Q: The target is UPF0235 protein CU100_00970 from Phyllobacterium: MALWFREELDGIILFVRLTPRSAKDAIKGIKAAESGRYHLQVRVRAVPEDGKANLALVRLLSKWLDVAVRDMTIVSGATSRLKHIKISGDAEELALKLAALAPPET

The starting nanobody, numbered sequentially, is: QVQLVESGGGLVQAGGSLRLSCAASGSISSIKATGWYRQAPGKQRELVATIFSSGRIYYADSVKGRFTISRDNAKNTVYLQMNSLKPEDTAVYYCRHLSREGGRLLDYWGQGTQVTVSS

A model of the two together, with the target as the first chain:
Amino acid sequence: MALWFREELDGIILFVRLTPRSAKDAIKGIKAAESGRYHLQVRVRAVPEDGKANLALVRLLSKWLDVAVRDMTIVSGATSRLKHIKISGDAEELALKLAALAPPET
Amino acid sequence: QVQLVESGGGLVQAGGSLRLSCAASGSISSIKATGWYRQAPGKQRELVATIFSSGRIYYADSVKGRFTISRDNAKNTVYLQMNSLKPEDTAVYYCRHLSREGGRLLDYWGQGTQVTVSS
Repeated sequence: MALWFREELDGIILFVRLTPRSAKDAIKGIKAAESGRYHLQVRVRAVPEDGKANLALVRLLSKWLDVAVRDMTIVSGATSRLKHIKISGDAEELALKLAALAPPET
Repeated sequence: QVQLVESGGGLVQAGGSLRLSCAASGSISSIKATGWYRQAPGKQRELVATIFSSGRIYYADSVKGRFTISRDNAKNTVYLQMNSLKPEDTAVYYCRHLSREGGRLLDYWGQGTQVTVSS
């Protein structure tokens, strides 16, 4: 039921807006796009070249959620700021982690 | 339905301590995580600490080493022990219960308790 991720049988799909070349790596919050879809706002220092920003994104999320990097895959938007990331695992447990750790929706 | 009551806020000098309490009632078996958030004037609400039903704990970097979250299951109460308080900790502190009811994740928020740290 969250607007910024979707539960699946074997994990979750997380909706991310990535901003590369930032001053620091940070998870900023959840914002609605003009389309009405919500995305987790993530900033990384890494440049958006040769997959560097994507790797930095996955490493940051791995640390934030305590989920192994190997359990995360960018399934859409590899060359776009708007990304869908599959996180494999127990969908209920992952959804709980996301809801509890993210800033509140207001 | 889950209800919660926050207490323990107040005015304290820098370097002092406060303990916040969040007592839960109602459908407490559905609670999966309890967190403390804070909001200073003109700022967005930010997560301070969360304790999950599994016992896993998360702290924001700004409070690690100074704040301790804990749970007393006999009293259905979650505490936030705040030590070495700084003026920057001044905010309204909110307790949040995250529950799973009928397959849905639901938020329950307290009314907030003011913490003011004077220099």

A: All structures and binding changes here are computed predictions rather than measurements.

Q: The first mutant combines binder substitutions Phe52 to Leu in CDR2 and Arg104 to Val in CDR3. Phe52 contacts target Lys97, Ala100 and Leu101, while Arg104 contacts target Met1. What happens?

A: Predicted binding is unchanged, so the starting design remains the parent. Leu52 meets target Glu93 and Leu96, Val104 only grazes Met1, and binder Arg56 loses its salt bridge to target Asp66.

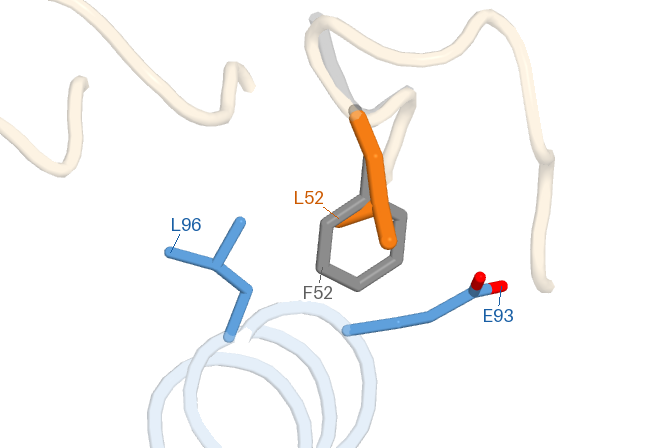
Phe52 to Leu near target Glu93 and Leu96, with old side chains gray, new ones orange and target residues blue. Only one of the repeated predictions is pictured each time, with dashes for its possible hydrogen bonds; a bond that most other predictions lack is treated as absent in the text.

Q: What about Arg56 to Ile, at the CDR2 residue forming that salt bridge?

A: It is predicted to be tolerated but is not kept. Ile56 makes no lasting contact, suggesting the bridge contributes little.

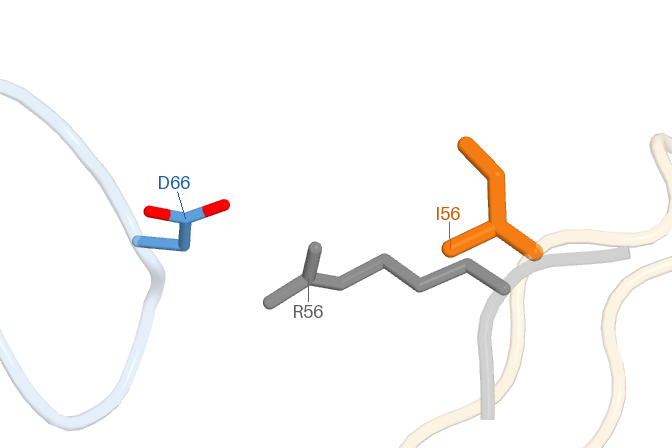
Arg56 to Ile beside target Asp66.

Q: And Lys32 to Glu with Phe52 to Trp? Lys32, in CDR1, rests against target Leu96, beside the patch Phe52 covers.

A: Predicted binding holds steady, as does the parent. Glu32 still touches Leu96, and Trp52 adds it to the old ring's contacts, without evident benefit.

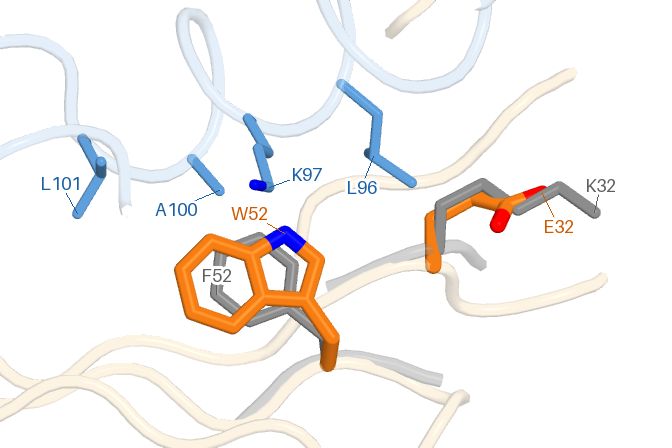
Lys32 to Glu and Phe52 to Trp with target Leu96, Lys97, Ala100 and Leu101.

Q: Arg96 in CDR3 hydrogen-bonds to the backbone of target Ala99. How does Arg96 to Pro fare?

A: No change in affinity is expected, and the parent stays. That bond disappears and the binder shifts, bringing its Phe52, Ser54 and Arg56 against target Glu93, which may compensate.

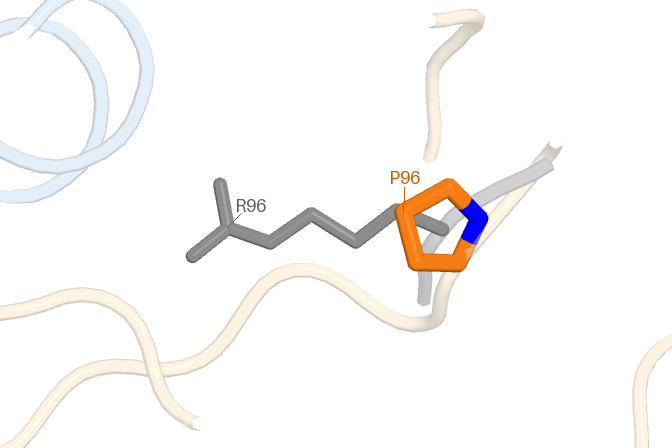
Arg96 to Pro, with the old binder overlaid on the new pose.

Q: Next come Thr50 to Glu and Arg100 to Val. Thr50 in CDR2 brushes target Ala100, and Arg100 in CDR3 lies against target Glu92.

A: The pair is predicted to weaken binding greatly and is dropped. No reliable arrangement emerges. Placing a charge beside a nonpolar residue or removing one beside an acid could each be responsible.

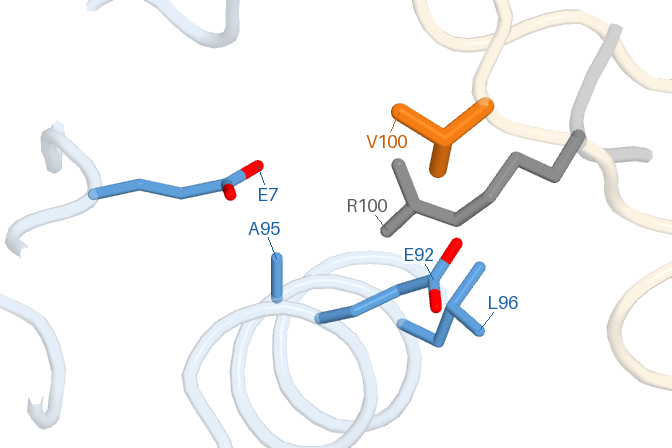
Arg100 to Val near target Glu7, Glu92, Ala95 and Leu96.

Q: What does Phe52 to Leu do alone, replacing the ring against target Lys97, Ala100 and Leu101?

A: Predicted binding is improved, and this mutant becomes the parent. Leu52 meets target Leu96, while binder Thr50 settles against Ala100 and Tyr58 against Lys97. The smaller hydrophobic side chain may let its neighbors approach. Val104 apparently offset this benefit earlier.

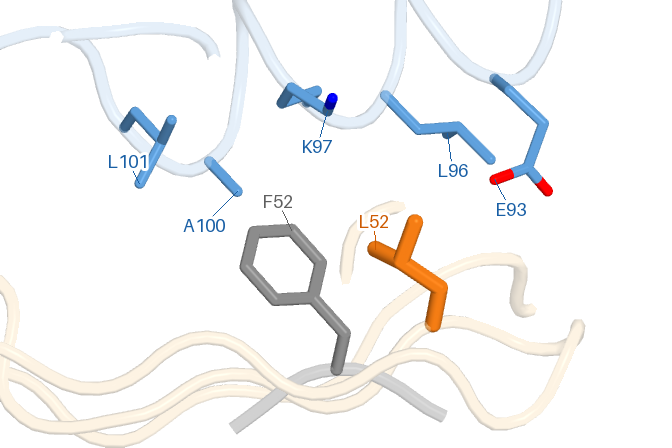
Phe52 to Leu among target Glu93, Leu96, Lys97, Ala100 and Leu101.

Q: In this parent's CDR2, Ser54 hydrogen-bonds to target Glu93, and Tyr58 to target Lys97. What of Ser54 to Leu with Tyr58 to Phe?

A: They are predicted to be tolerated, without displacing the parent. Both bonds go, but Phe58 still touches Lys97, and a salt bridge from binder Arg56 to Glu93 may cover the loss.

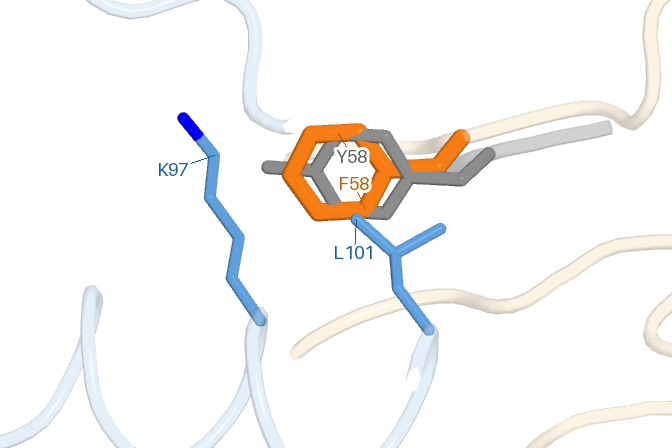
Tyr58 to Phe beside target Lys97 and Leu101.

Q: Binder Arg100 now forms a salt bridge with target Glu7. What follows from Arg100 to Tyr?

A: A predicted loss, so arginine stays. Tyr100 hydrogen-bonds to Glu7 and touches target Glu92, but a neutral ring probably suits these acids less well. Binder Leu52 and Tyr58 also lose contacts.

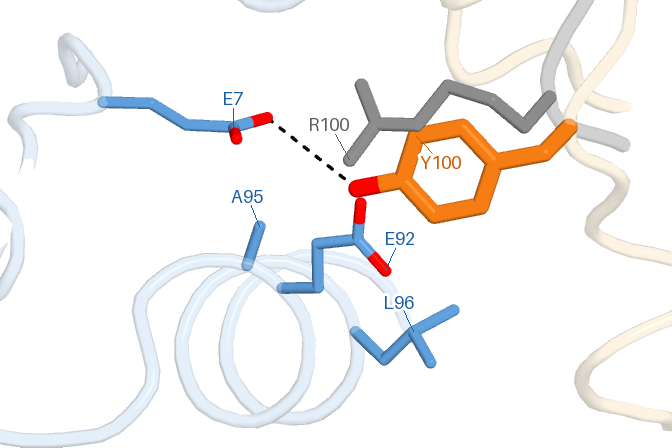
Arg100 to Tyr with target Glu7, Glu92, Ala95 and Leu96.

Q: And Thr50 to Val, where the threonine rests on target Ala100?

A: Predicted binding is unchanged, and so is the parent. The similarly shaped valine keeps that contact, so the hydroxyl seems dispensable.

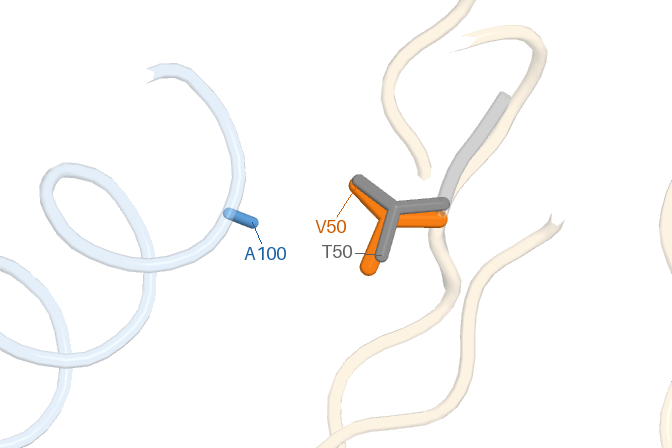
Thr50 to Val against target Ala100.

Q: Suppose Arg100 to Val accompanies Arg104 to Met, replacing the bridge to target Glu7 and a glancing contact with target Met1?

A: This is expected to reduce affinity sharply and is discarded. The complex cannot be placed with confidence. Both mutants containing Val100 fare badly, casting suspicion on it, though neither isolates it.

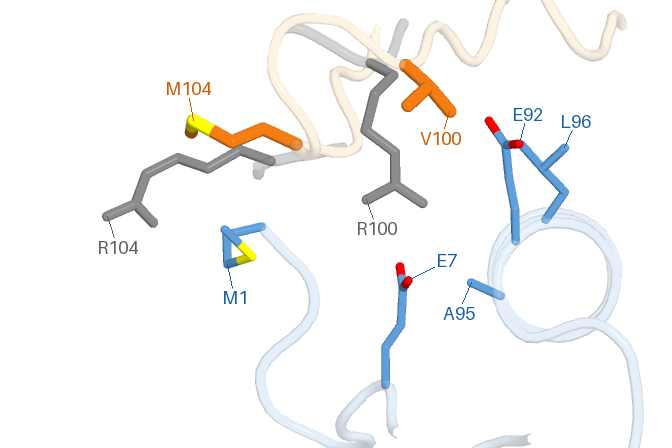
Arg100 to Val and Arg104 to Met near target Met1, Glu7, Glu92, Ala95 and Leu96.

Q: How about Arg100 to Lys, at the same bridge to target Glu7?

A: Predicted binding is reduced, and the parent stands. Lys100 keeps the bridge, but binder Leu52 loses target Leu96. Charge alone seems insufficient; arginine's reach and broad hydrogen-bonding group may matter.

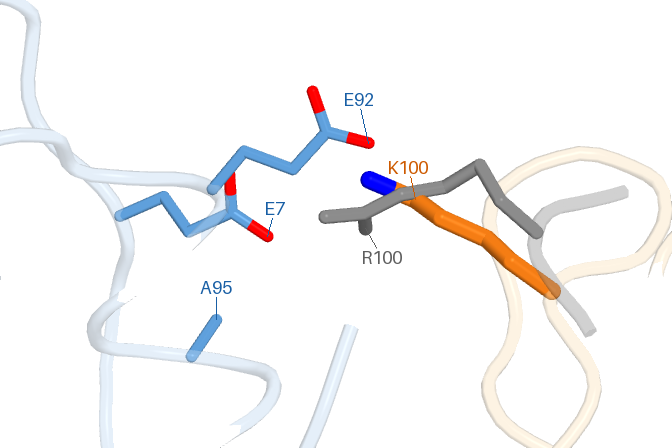
Arg100 to Lys with target Glu7, Glu92 and Ala95.

Q: Now take Thr50 to Ile with Leu98 to Arg. Thr50 touches target Ala100, and Leu98 in CDR3 touches both Ala99 and Ala100.

A: The combination is predicted to be severely damaging and is set aside. With no trustworthy complex to inspect, crowding by isoleucine and burial of arginine's charge are only possible causes.

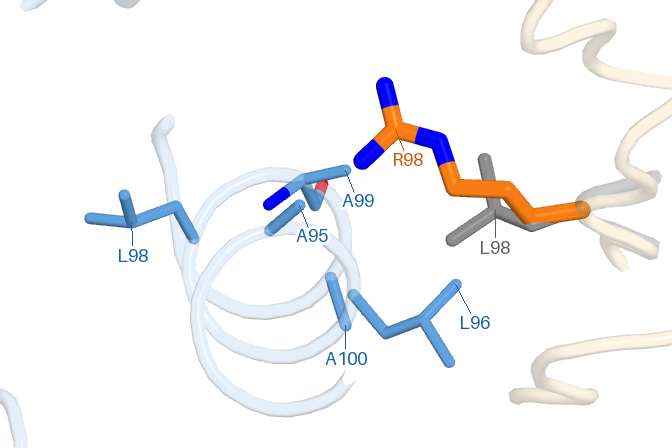
Leu98 to Arg overlaid on the parent's pose, near target Ala95, Leu96, Leu98, Ala99 and Ala100.

Q: Binder Arg56 now sits near the likewise positive target Lys97. What does Arg56 to Trp do?

A: It is predicted to strengthen binding, giving a new parent. Trp56 hydrogen-bonds to target Asp66 and lies against Asp66, Lys97 and Leu101. Since isoleucine earlier removed the charge without benefit, the broad ring and its NH probably matter beyond relieving repulsion.

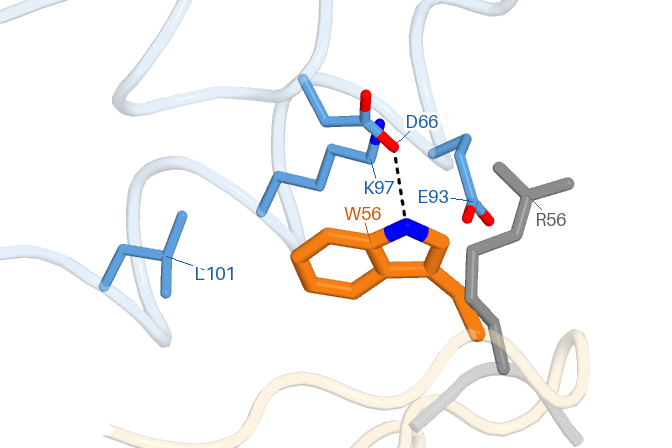
Arg56 to Trp among target Asp66, Glu93, Lys97 and Leu101.

Q: What about Leu52 to Gly with Tyr58 to Asp? These residues contact target Leu96 and Leu101, respectively.

A: A large predicted loss rules the pair out. Gly52 makes no stable contact, Asp58 puts a charge against Leu101, and binder Trp56 loses Leu101 and its bond to target Asp66. Reduced hydrophobic coverage is a plausible cause.

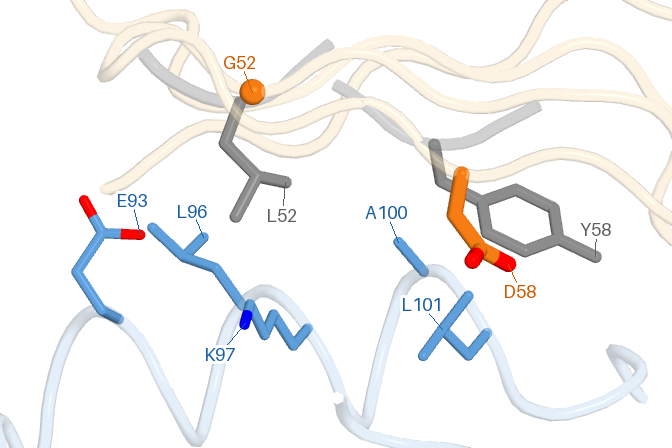
Leu52 to Gly and Tyr58 to Asp with target Glu93, Leu96, Lys97, Ala100 and Leu101.

Q: And Leu98 to Met, over target Ala99 and Ala100?

A: It is predicted to be tolerated, though leucine is retained. Methionine covers the same alanines, consistent with either nonpolar chain fitting here.

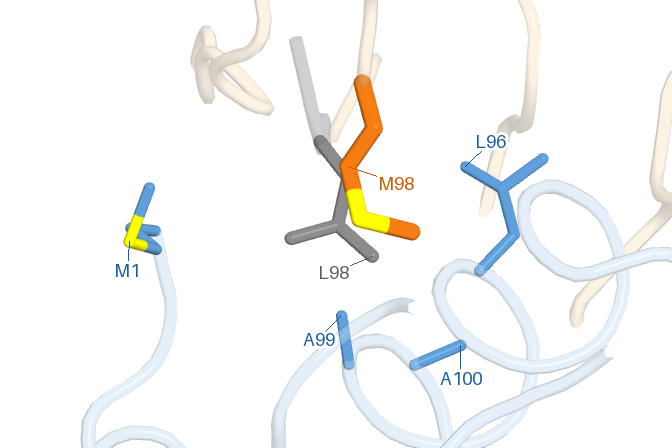
Leu98 to Met near target Met1, Leu96, Ala99 and Ala100.

Q: Next are Tyr58 to Arg and Leu105 to Tyr. Tyr58 touches target Leu101, and Leu105 in CDR3 touches target Ala95 and Leu96.

A: Together they are expected to enhance affinity, and both enter the parent. Each keeps those contacts and adds a hydrogen bond, Arg58 to the backbone of target Trp64 and Tyr105 to target Glu7. Either could account for the gain.

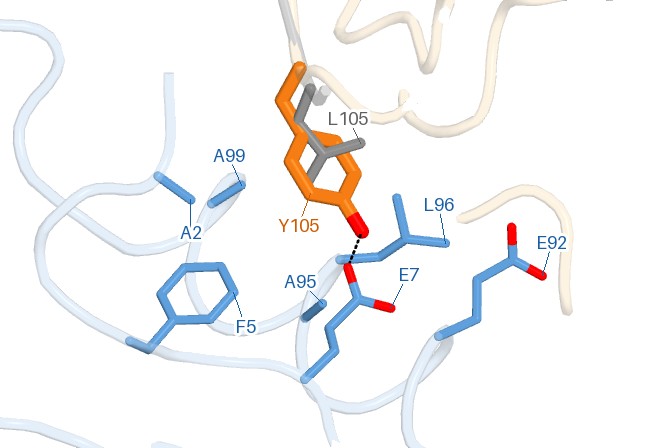
Leu105 to Tyr with target Ala2, Phe5, Glu7, Glu92, Ala95, Leu96 and Ala99.

Q: From there, what do Arg58 to Pro and Tyr105 to Leu do at those two bonding positions?

A: Predicted binding is greatly reduced, so neither is kept. The nonpolar contacts persist, but both hydrogen bonds vanish. Proline may also distort the binder's strand.

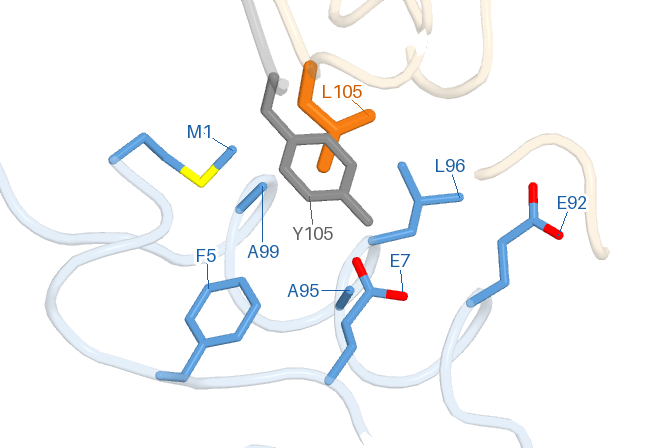
Tyr105 to Leu with target Met1, Phe5, Glu7, Glu92, Ala95, Leu96 and Ala99.

Q: Leu52 touches target Leu96 and Lys97, while Ser54 bonds to target Glu93. How do Leu52 to Tyr and Ser54 to Ile fare?

A: They are predicted to weaken binding markedly, leaving the parent in place. No dependable binding mode appears. Earlier designs accommodated rings at 52 and leucine at 54, so the cause is unclear, though crowding near binder Trp56 is possible.

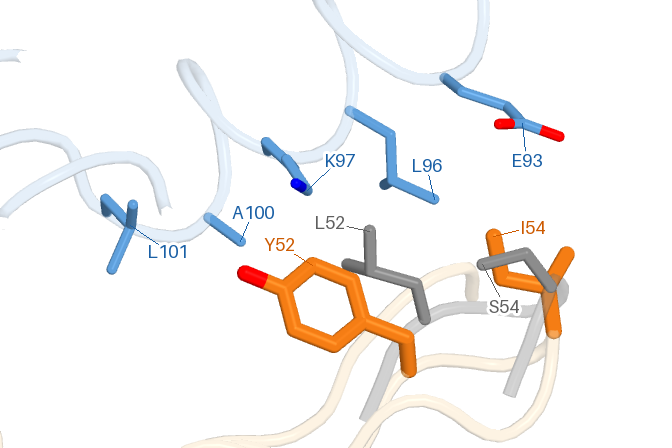
Leu52 to Tyr and Ser54 to Ile near target Glu93, Leu96, Lys97, Ala100 and Leu101.

Q: What about Ala33 to Leu with Ser99 to Thr? Ala33 in CDR1 scarcely reaches target Ala100, and Ser99 in CDR3 has no regular partner.

A: The pair is predicted to be advantageous and is carried forward. Leu33 covers target Leu96, Ala99 and Ala100, while Thr99 stays unengaged. Binder Arg100 and Tyr105 switch from target Glu7 to Glu92. Better hydrophobic filling is a likely explanation, although Thr99 could contribute indirectly.

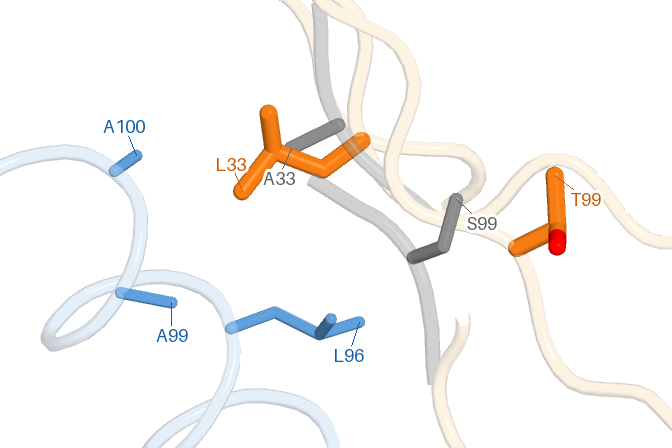
Ala33 to Leu and Ser99 to Thr with target Leu96, Ala99 and Ala100.

Q: Which design is best overall?

A: That last mutant, whose predicted binding is greatly improved over the start, with a confidently modelled interface. It carries Leu33, Leu52, Trp56, Arg58, Thr99 and Tyr105: QVQLVESGGGLVQAGGSLRLSCAASGSISSIKLTGWYRQAPGKQRELVATILSSGWIRYADSVKGRFTISRDNAKNTVYLQMNSLKPEDTAVYYCRHLTREGGRYLDYWGQGTQVTVSS

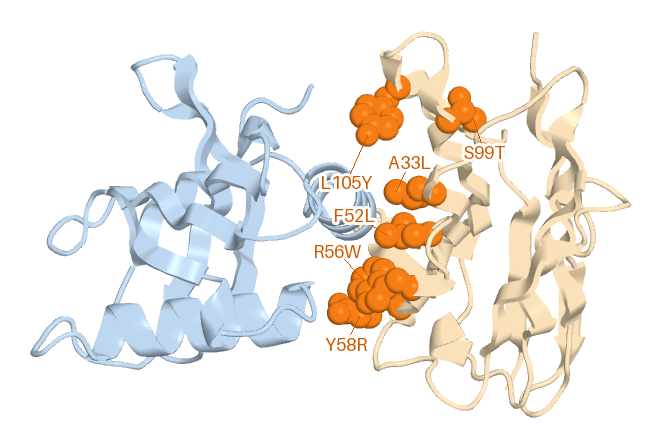
The final complex, with the target pale blue, the binder pale orange and changed side chains as orange spheres.

Q: What does this target want from a binder?

A: The predictions favor nonpolar coverage of the target's helical patch at Leu96, Ala99, Ala100 and Leu101. Leucines at binder positions 33 and 52 supply much of it, with compact threonine or valine at 50. Tryptophan at 56 spans target Asp66, Lys97 and Leu101 while donating a hydrogen bond.

Around that patch, they favor arginine at binder position 100, facing target Glu7 or Glu92, and the pairing of Tyr105, bonded to those acids, with Arg58, reaching the target's Trp64 backbone. Binder Tyr37 and Arg96 also bond to the target backbone, though Arg96 appears replaceable.

The predictions disfavor replacing binder Arg100, even with lysine. Glutamate or isoleucine at 50, glycine at 52, Tyr52 with Ile54, aspartate or proline at 58, and arginine at 98 also warrant caution, although each appears only in a double mutant, where blame cannot be assigned.